# Shaping a nanobody against a Streptomyces integrase

The target is an integrase from Streptomyces, possibly a single domain of it: MDRHRIPDDLLAAQTAWYVTYERLVSVQHTGAAVHRRHLLALSRRIAAHPFWETPAGTPAARVELKEIGRRLAARDAAP

The starting nanobody, numbered sequentially like the target: QWQLVESGGGLVQAGGSLRLSCTASGFIFSEYPMAWYRQTAGNEREWVAFILDPDLIVYAKSVKGRFTISRDNAKNTVYLQMNSLKPEDTAVYYCATEEELEGGRYITHWGQGTPVTVSS

Backbone model:
Amino acid sequence: MDRHRIPDDLLAAQTAWYVTYERLVSVQHTGAAVHRRHLLALSRRIAAHPFWETPAGTPAARVELKEIGRRLAARDAAP
Amino acid sequence: QWQLVESGGGLVQAGGSLRLSCTASGFIFSEYPMAWYRQTAGNEREWVAFILDPDLIVYAKSVKGRFTISRDNAKNTVYLQMNSLKPEDTAVYYCATEEELEGGRYITHWGQGTPVTVSS
């Protein structure tokens, strides 16, 4: 997996998105509306990232970003 | 009225430290992600750090390991602790948050900015 092409901040944002999604669906935190707001804010940051305007910002890179982010979020799931 | 007020900027020598603060009003601070951006003359604003809650924090690569974002929801304040400062960190620093509007639209609220100069 070619990790050096995806910026660390974009990867961290995608990872945070999956962590937030798991919180929303698990109902482990009060304020489901707060988690939904967090998901939207993360989605906007991910979508607006300048990486997508570079040659490396391909549809394949978007799939790779999601796969890596989901995997990293699974490692960070427990307190 | 959503307001964000930054403070703590100044002149520091390379290798030094500064702590920025941003006090918020006009919204339920604890429910909103907060971010720090910075801007040098002639360039677009550059994202620096983003905090949703104490255990969900994202840093730009250029500052990871040197800067720490934190928040105190009881004081409606977000902080940026900047250590090991470099001349390339010289910028005006802004805190920001996003307000959802009707129809799925949103706007970004910015503070006035606090200038940071790191001398070599």

Every structure and binding outcome described here comes from computational prediction, not from measurement.

## Around the target's arginines

Q: The binder's Tyr59, in CDR2, only grazes the target's Asp9. So if I introduce Y59F, does predicted binding go down?

A: No, it holds steady. Phe59 grazes the same residue, so the hydroxyl seems to add little. The starting design remains the incumbent, the best so far, on which each new design is built.

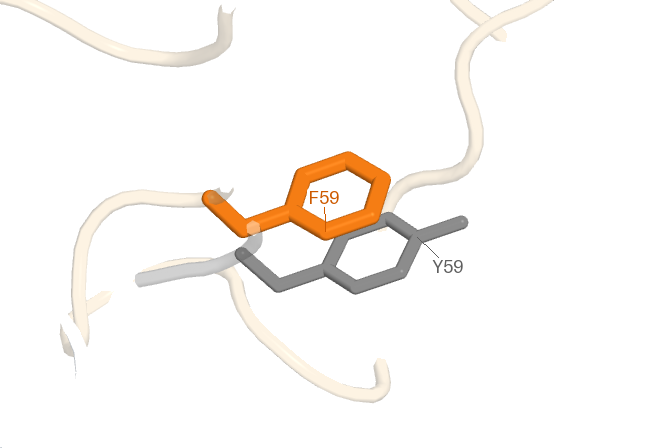
Y59F, with the old side chain gray and the new one orange; target residues, blue in close-ups, are too distant to appear here. Only one of the repeated predictions is pictured each time, with dashes for its possible hydrogen bonds; the text counts only contacts that most of the models share.

Q: The binder's Glu98, in CDR3, forms a salt bridge with the target's Arg44. Does the E98D variant enhance predicted binding?

A: No, it reduces it, and no reliable pose emerges. Aspartate is one carbon shorter and may hold its charge in a less suitable place.

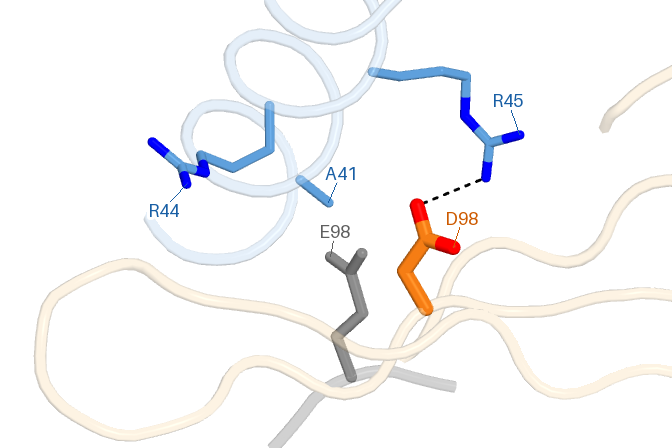
E98D beside the target's Ala41, Arg44 and Arg45.

Q: In CDR1, Glu31 rests against the target's Val34 and holds its Arg37 through a salt bridge and a backbone hydrogen bond. Would E31K be a gain or a loss for binding?

A: A predicted loss. Lys31 finds no lasting partner and the binder shifts: its Tyr32 and Pro33 leave the target's Arg37 and His38, while its Asp53 picks up His38. Repulsion between lysine and Arg37 is a plausible cause.

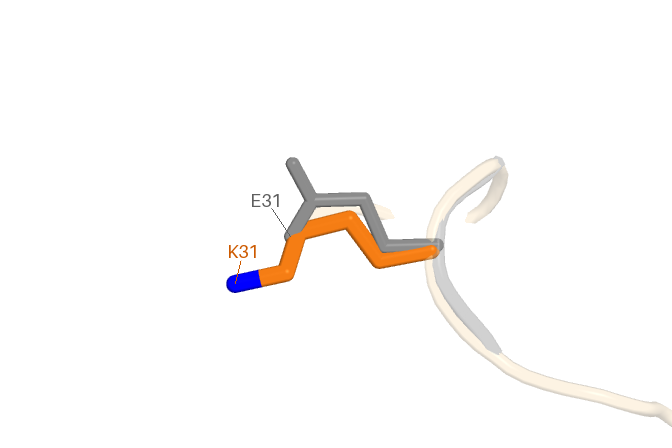
E31K, with the old binder laid onto the new pose.

Q: Asp55, in CDR2, forms a salt bridge with the target's Arg23. After the D55Y mutation, does predicted binding go down?

A: Yes, it goes down sharply, and the binder cannot be placed with confidence. Tyrosine removes the charge and adds bulk, and either could hurt beside Arg23.

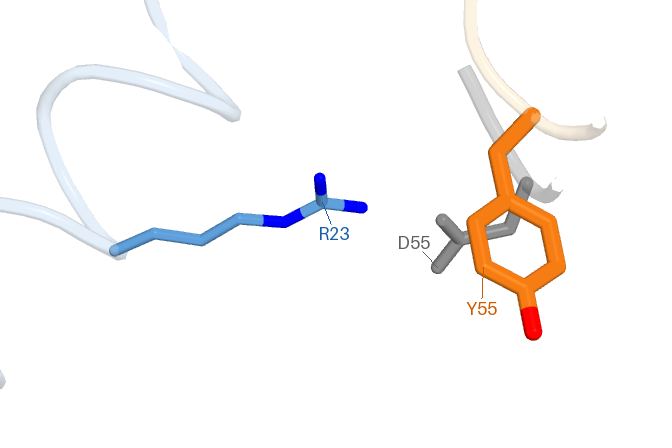
D55Y beside the target's Arg23.

Q: The incumbent still has Glu31 against the target's Val34 and Arg37. Does E31V weaken or strengthen binding?

A: It weakens predicted binding and leaves the pose uncertain. Since a neutral and a positive replacement both fall short, the negative charge facing Arg37 probably matters.

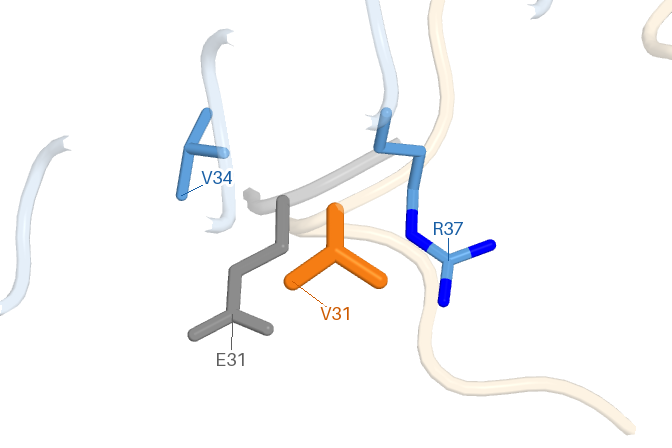
E31V with the target's Val34 and Arg37.

## CDR2 and the helical surface

Q: The binder's Tyr32, in CDR1, lies against the target's Arg37 and hydrogen-bonds to it. Leu52, in CDR2, touches the target's His38 and Leu42. If I introduce Y32D and L52F, does predicted binding go down?

A: Yes, it drops steeply, with no dependable pose. Losing the tyrosine may strip away useful packing, or phenylalanine may crowd the helix, but the two effects cannot be separated.

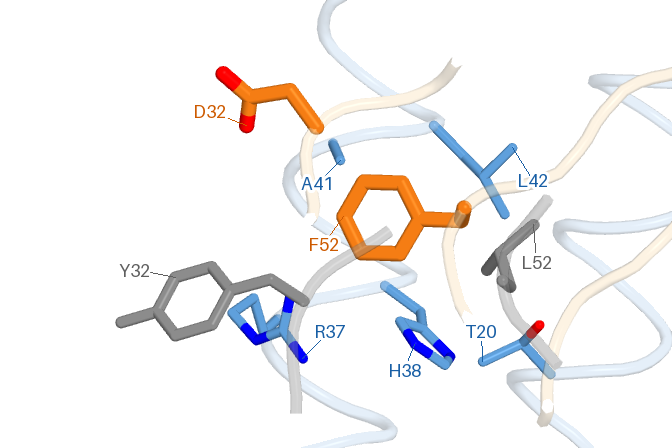
Y32D and L52F among the target's Thr20, Arg37, His38, Ala41 and Leu42.

Q: In CDR2, Leu56 contacts the target's Ala16, Val19 and Arg23, and Val58 contacts its Ala12. Does the variant with L56I and V58Y enhance binding?

A: Yes, it enhances predicted binding and becomes the incumbent. Ile56 keeps Val19 and Arg23, while Tyr58 spreads over the target's Ala12, Thr15 and Ala16 and hydrogen-bonds to its Asp76. The binder's Phe50 also gains those two alanines, although its Glu98 loses the bridge to Arg44. Small target side chains probably leave room for a ring to lie flat, but this design alone cannot apportion the credit.

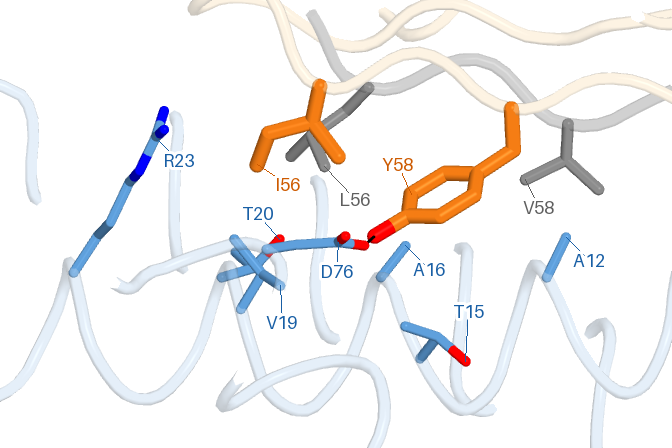
L56I and V58Y with the target's Ala12, Thr15, Ala16, Val19, Arg23 and Asp76.

Q: In this incumbent, Asp53 of CDR2 has no stable contact with the target. Would D53S be a gain or a loss for predicted binding?

A: Neither one, so Asp53 stays. Ser53 merely brushes the target's Arg23, which suggests that little depends on this side chain.

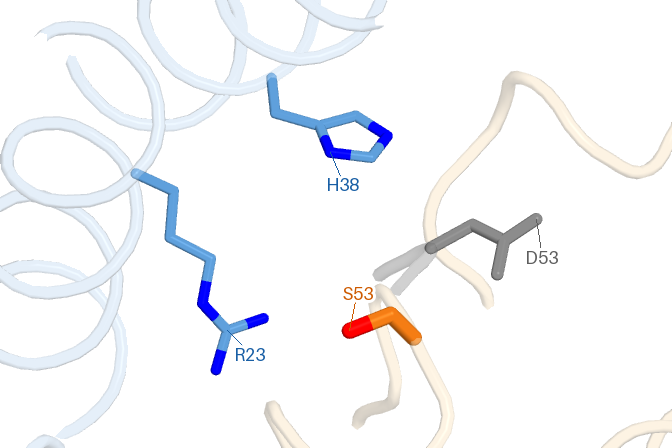
D53S near the target's Arg23 and His38.

Q: Phe50, in CDR2, covers the target's Ala12, Ala13, Ala16 and Leu42, while Pro54 in the same loop makes no consistent contact. After F50A and P54Q, does predicted binding go down?

A: Yes, it falls a long way, and no trustworthy pose remains. Alanine probably leaves a hollow in a nonpolar patch, though losing proline could also loosen the loop.

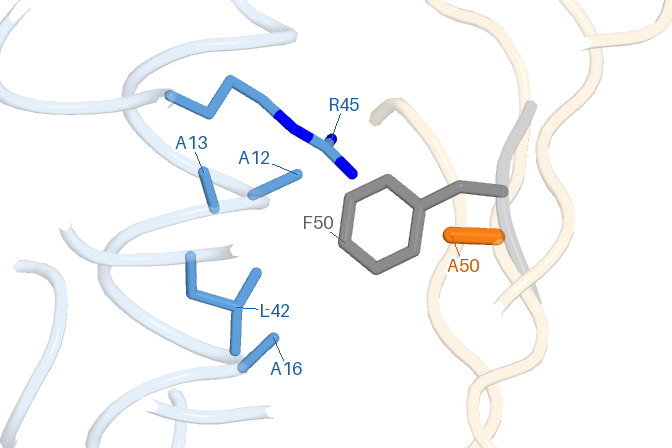
F50A with the target's Ala12, Ala13, Ala16, Leu42 and Arg45.

## CDR3 and its neighbouring loops

Q: Tyr106, in CDR3, leans on the target's Arg44. Does Y106G weaken or strengthen binding?

A: It strengthens predicted binding, and the mutation is carried forward. Gly106 hardly reaches Arg44, but the binder's Glu98 moves its salt bridge from the target's Arg45 back to Arg44. Removing the ring may give the loop, or the arginine, freedom to settle more comfortably.

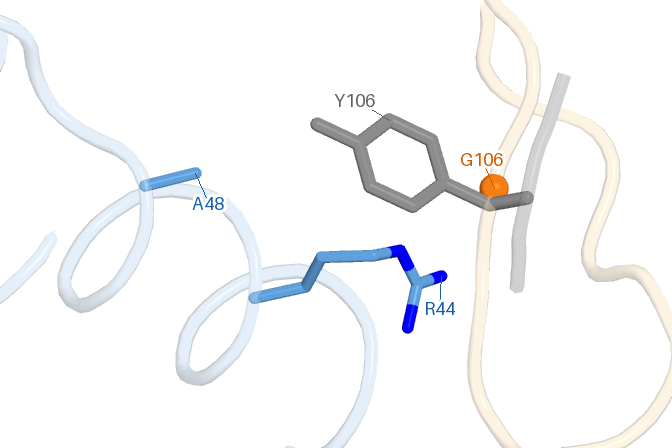
Y106G near the target's Arg44 and Ala48.

Q: The binder's Asp53 now skims the target's Arg23 and His35. Its Tyr58 covers the target's Ala12, Thr15 and Ala16 and bonds to Asp76. So if I introduce D53Q and Y58E, does predicted binding go down?

A: Yes, it drops. Gln53 meets the target's His38, but Glu58 keeps only Ala12. Trading a ring for an acid near Asp76 is the likelier cause, although glutamine may contribute.

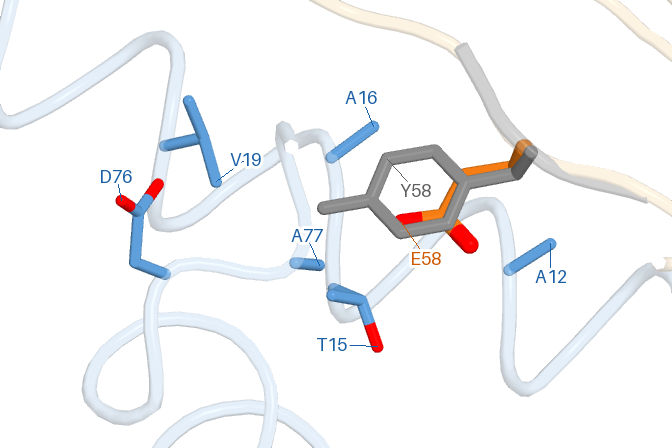
Y58E with the target's Ala12, Thr15, Ala16 and Asp76.

Q: In CDR3, Glu98 lies along the target's Arg44 in a salt bridge, and Arg105 just grazes that residue. Does the variant with E98L and R105E enhance predicted binding?

A: No, it reduces it. Leu98 sits against the target's Arg44 and Arg45, Glu105 has no regular partner, and the CDR1 contacts rearrange. Leucine cannot hydrogen-bond to either arginine through its side chain, which may explain part of the loss.

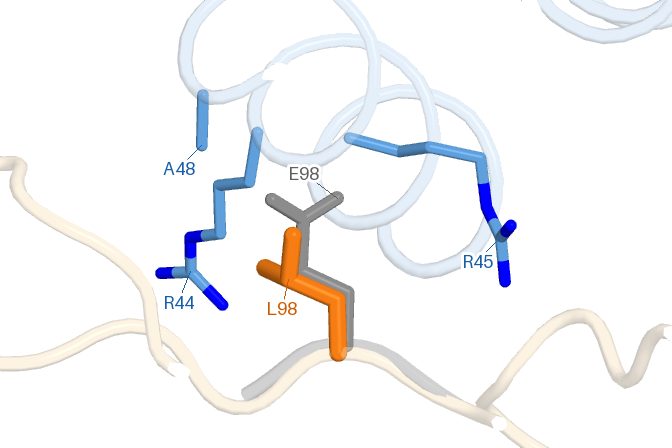
E98L with the target's Arg44, Arg45 and Ala48, the old binder laid onto the new pose.

Q: The binder's Glu31 touches the target's Val34, bridges to its Arg37 and makes a backbone hydrogen bond with its His38. Glu98 still pairs with the target's Arg44. Would E31D with E98N be a gain or a loss?

A: A predicted gain, and both mutations join the incumbent. Asp31 keeps the salt bridge and nestles against Arg37, while Asn98 lies against the target's Arg45 and hydrogen-bonds to it. The binder's Ser30 now makes the backbone bond to His38, and its Tyr32 and Pro33 move to the target's Ala41 and Leu42. The shorter side chains may seat the loops better, though neither can be credited alone.

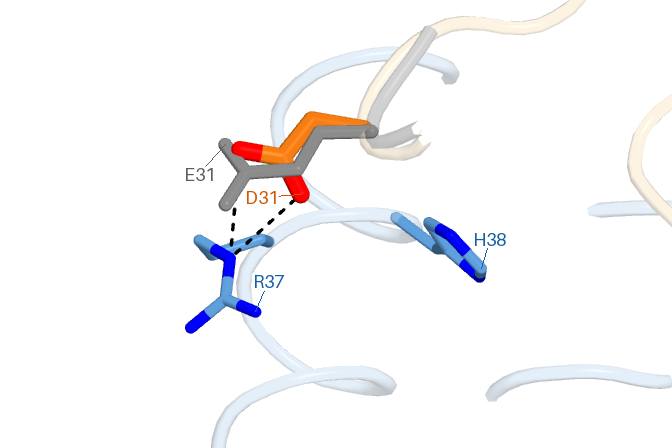
E31D with the target's Arg37 and His38, the old binder laid onto the new pose.

Q: In CDR3, Asn98 holds the target's Arg45, while Thr108 has no persistent contact. After N98D and T108I, does predicted binding go down?

A: Yes, it goes down greatly. Yet Asp98 forms a salt bridge with Arg45, Ile108 still has no settled contact, and the only loss elsewhere is between the binder's Tyr32 and the target's Ala41. The contacts do not explain so large a fall.

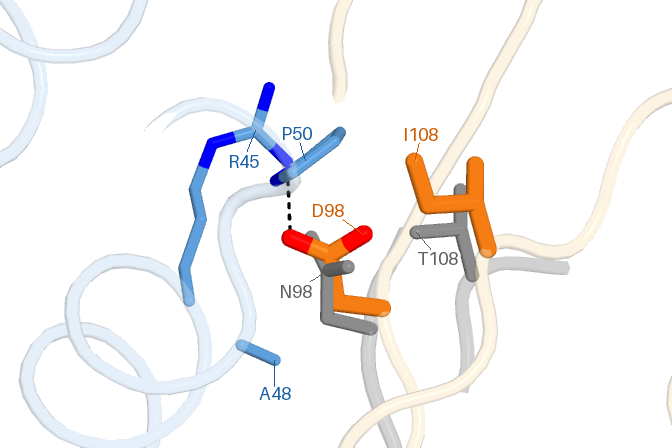
N98D and T108I near the target's Arg45, Ala48 and Pro50.

## The alanine patch and the arginines nearby

Q: In CDR2, Phe50 now contacts the target's Ala13, Ala16, Leu42 and Arg45, and Ile56 its Ala16, Val19 and Arg23. Do F50D and I56Y weaken or strengthen binding?

A: They weaken predicted binding severely, leaving no credible pose. Burying a charge against alanines and leucine is probably costly, and tyrosine may be too large for position 56. Either could be responsible.

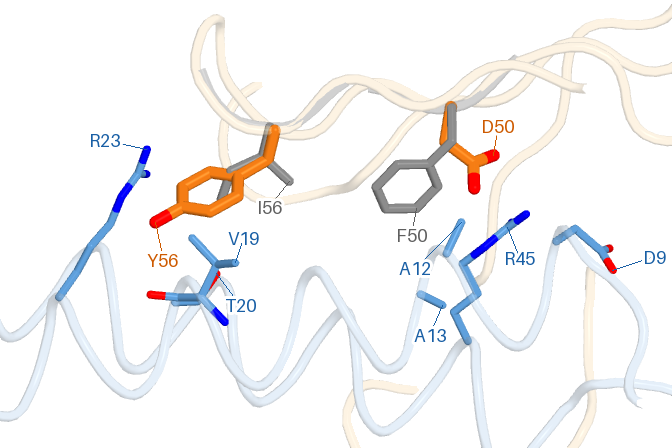
F50D and I56Y laid onto the earlier design's pose, with the target's Ala12, Ala13, Val19, Arg23 and Arg45.

Q: Glu100, in CDR3, presses against the target's Arg44 and forms a salt bridge with it. If I introduce E100Y, does predicted binding go down?

A: No, it holds steady, and the incumbent keeps Glu100. Tyr100 still lies on Arg44, and the binder's Phe50 regains the target's Ala12. Either the bridge is worth little or packing makes up for it.

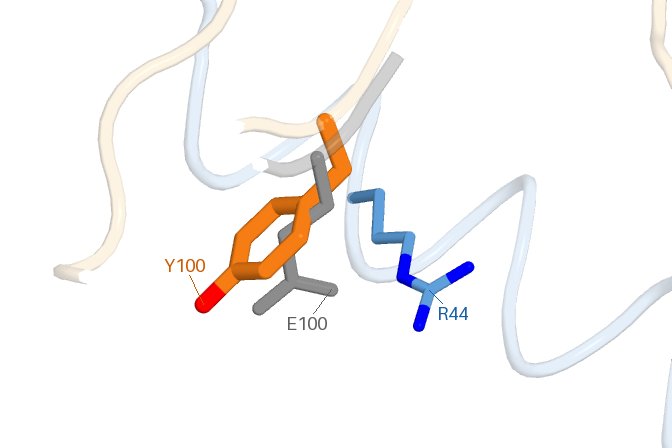
E100Y beside the target's Arg44.

Q: The binder's Tyr58 spans the target's Ala12, Thr15 and Ala16 and hydrogen-bonds to its Asp76. Does the Y58I variant enhance predicted binding?

A: No, it reduces it heavily. Ile58 touches the same helical patch but makes no bond to Asp76, and the binder's Phe50 loses the target's Ala13. The missing ingredient could be the ring or its hydroxyl.

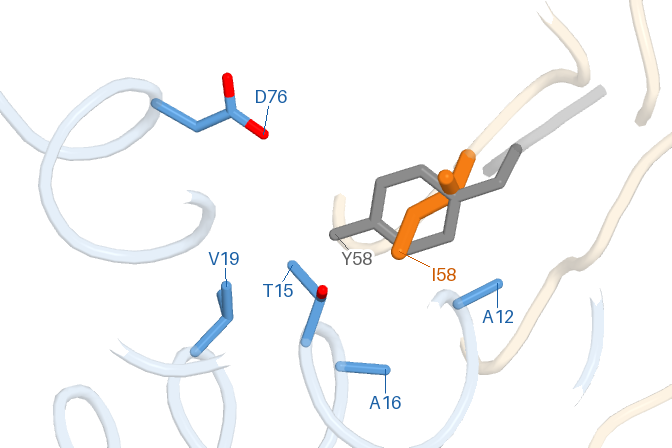
Y58I with the target's Ala12, Thr15, Ala16, Val19 and Asp76.

Q: Starting again from Tyr58, with the same packing and its bond to the target's Asp76, would Y58F be a gain or a loss for predicted binding?

A: Neither one, so tyrosine stays. Phe58 keeps the packing and gives up the hydrogen bond at no evident cost. Set beside isoleucine, this points to the flat aromatic ring as the important feature.

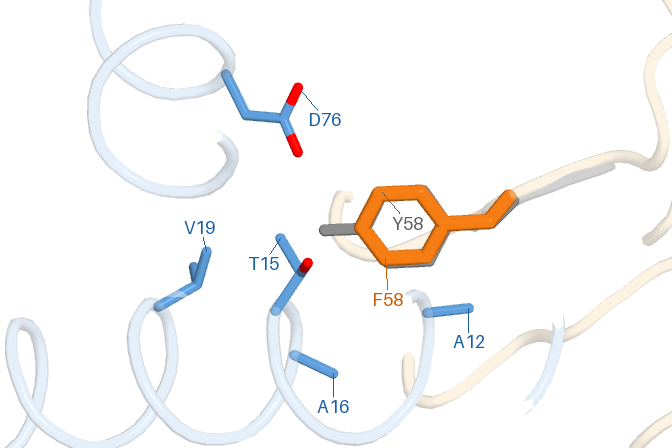
Y58F with the target's Ala12, Thr15, Ala16, Val19 and Asp76.

Q: Pro33, in CDR1, rests on the target's Leu42, and Asn98, in CDR3, hydrogen-bonds to its Arg45. After P33F and N98I, does predicted binding go down?

A: Yes, by a wide margin. Phe33 reaches the target's Ala41, Leu42 and Arg45, while Ile98 trades Arg45 for Ala48. The binder's Ser30, Asp31 and Tyr32 each give up contact. The bulky ring may displace CDR1, the lost polar link to Arg45 may hurt, or both.

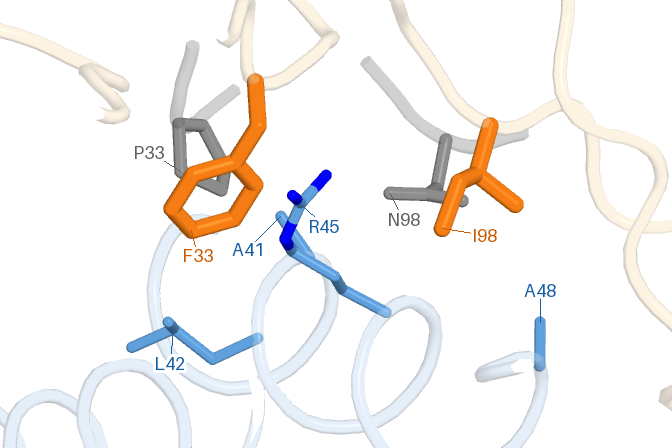
P33F and N98I among the target's Ala41, Leu42, Arg45 and Ala48.

## The whole interface

The best design carries E31D, L56I, V58Y, E98N and Y106G. Its modelled interface is confident, and it is predicted to bind far better than the start.

Its sequence: QWQLVESGGGLVQAGGSLRLSCTASGFIFSDYPMAWYRQTAGNEREWVAFILDPDIIYYAKSVKGRFTISRDNAKNTVYLQMNSLKPEDTAVYYCATNEELEGGRGITHWGQGTPVTVSS

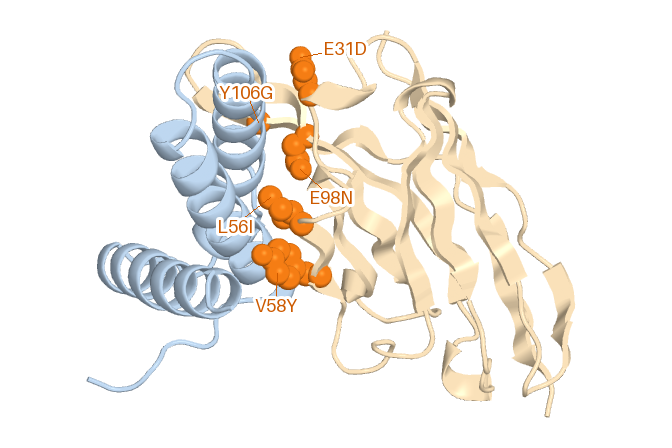
The final complex, with the target pale blue, the binder pale orange and the side chains that differ from the start as orange spheres.

The predictions favor a nonpolar core built from CDR2. The clearest requirement is an aromatic ring at binder position 58, over the target's Ala12, Thr15 and Ala16, where tyrosine and phenylalanine serve about equally. The binder's Phe50, Leu52 and an aliphatic residue at 56 appear to complete this core, though that evidence comes from paired mutations. Framework residues Tyr37 and Trp47 add contacts around the target's Asp9 but are untested.

Around the core, the predictions favor polar partners for the target's arginines: an acid at binder position 31 for Arg37, Asp55 for Arg23, and, alongside Asp31, a neutral Asn98 for Arg45. Glycine is preferred to tyrosine at binder position 106, while positions 53, 59 and 100 tolerate the single mutations tried.

They disfavor removing the binder's acids at 31 and 55 or its ring at 58. Designs that lose Phe50, enlarge Pro33 or Leu52, or put a hydrophobic residue at 98 also fare poorly, each in company with a second mutation. Aspartate at 98 is best avoided as well, since both designs carrying it are predicted to bind worse, even the one that forms a salt bridge.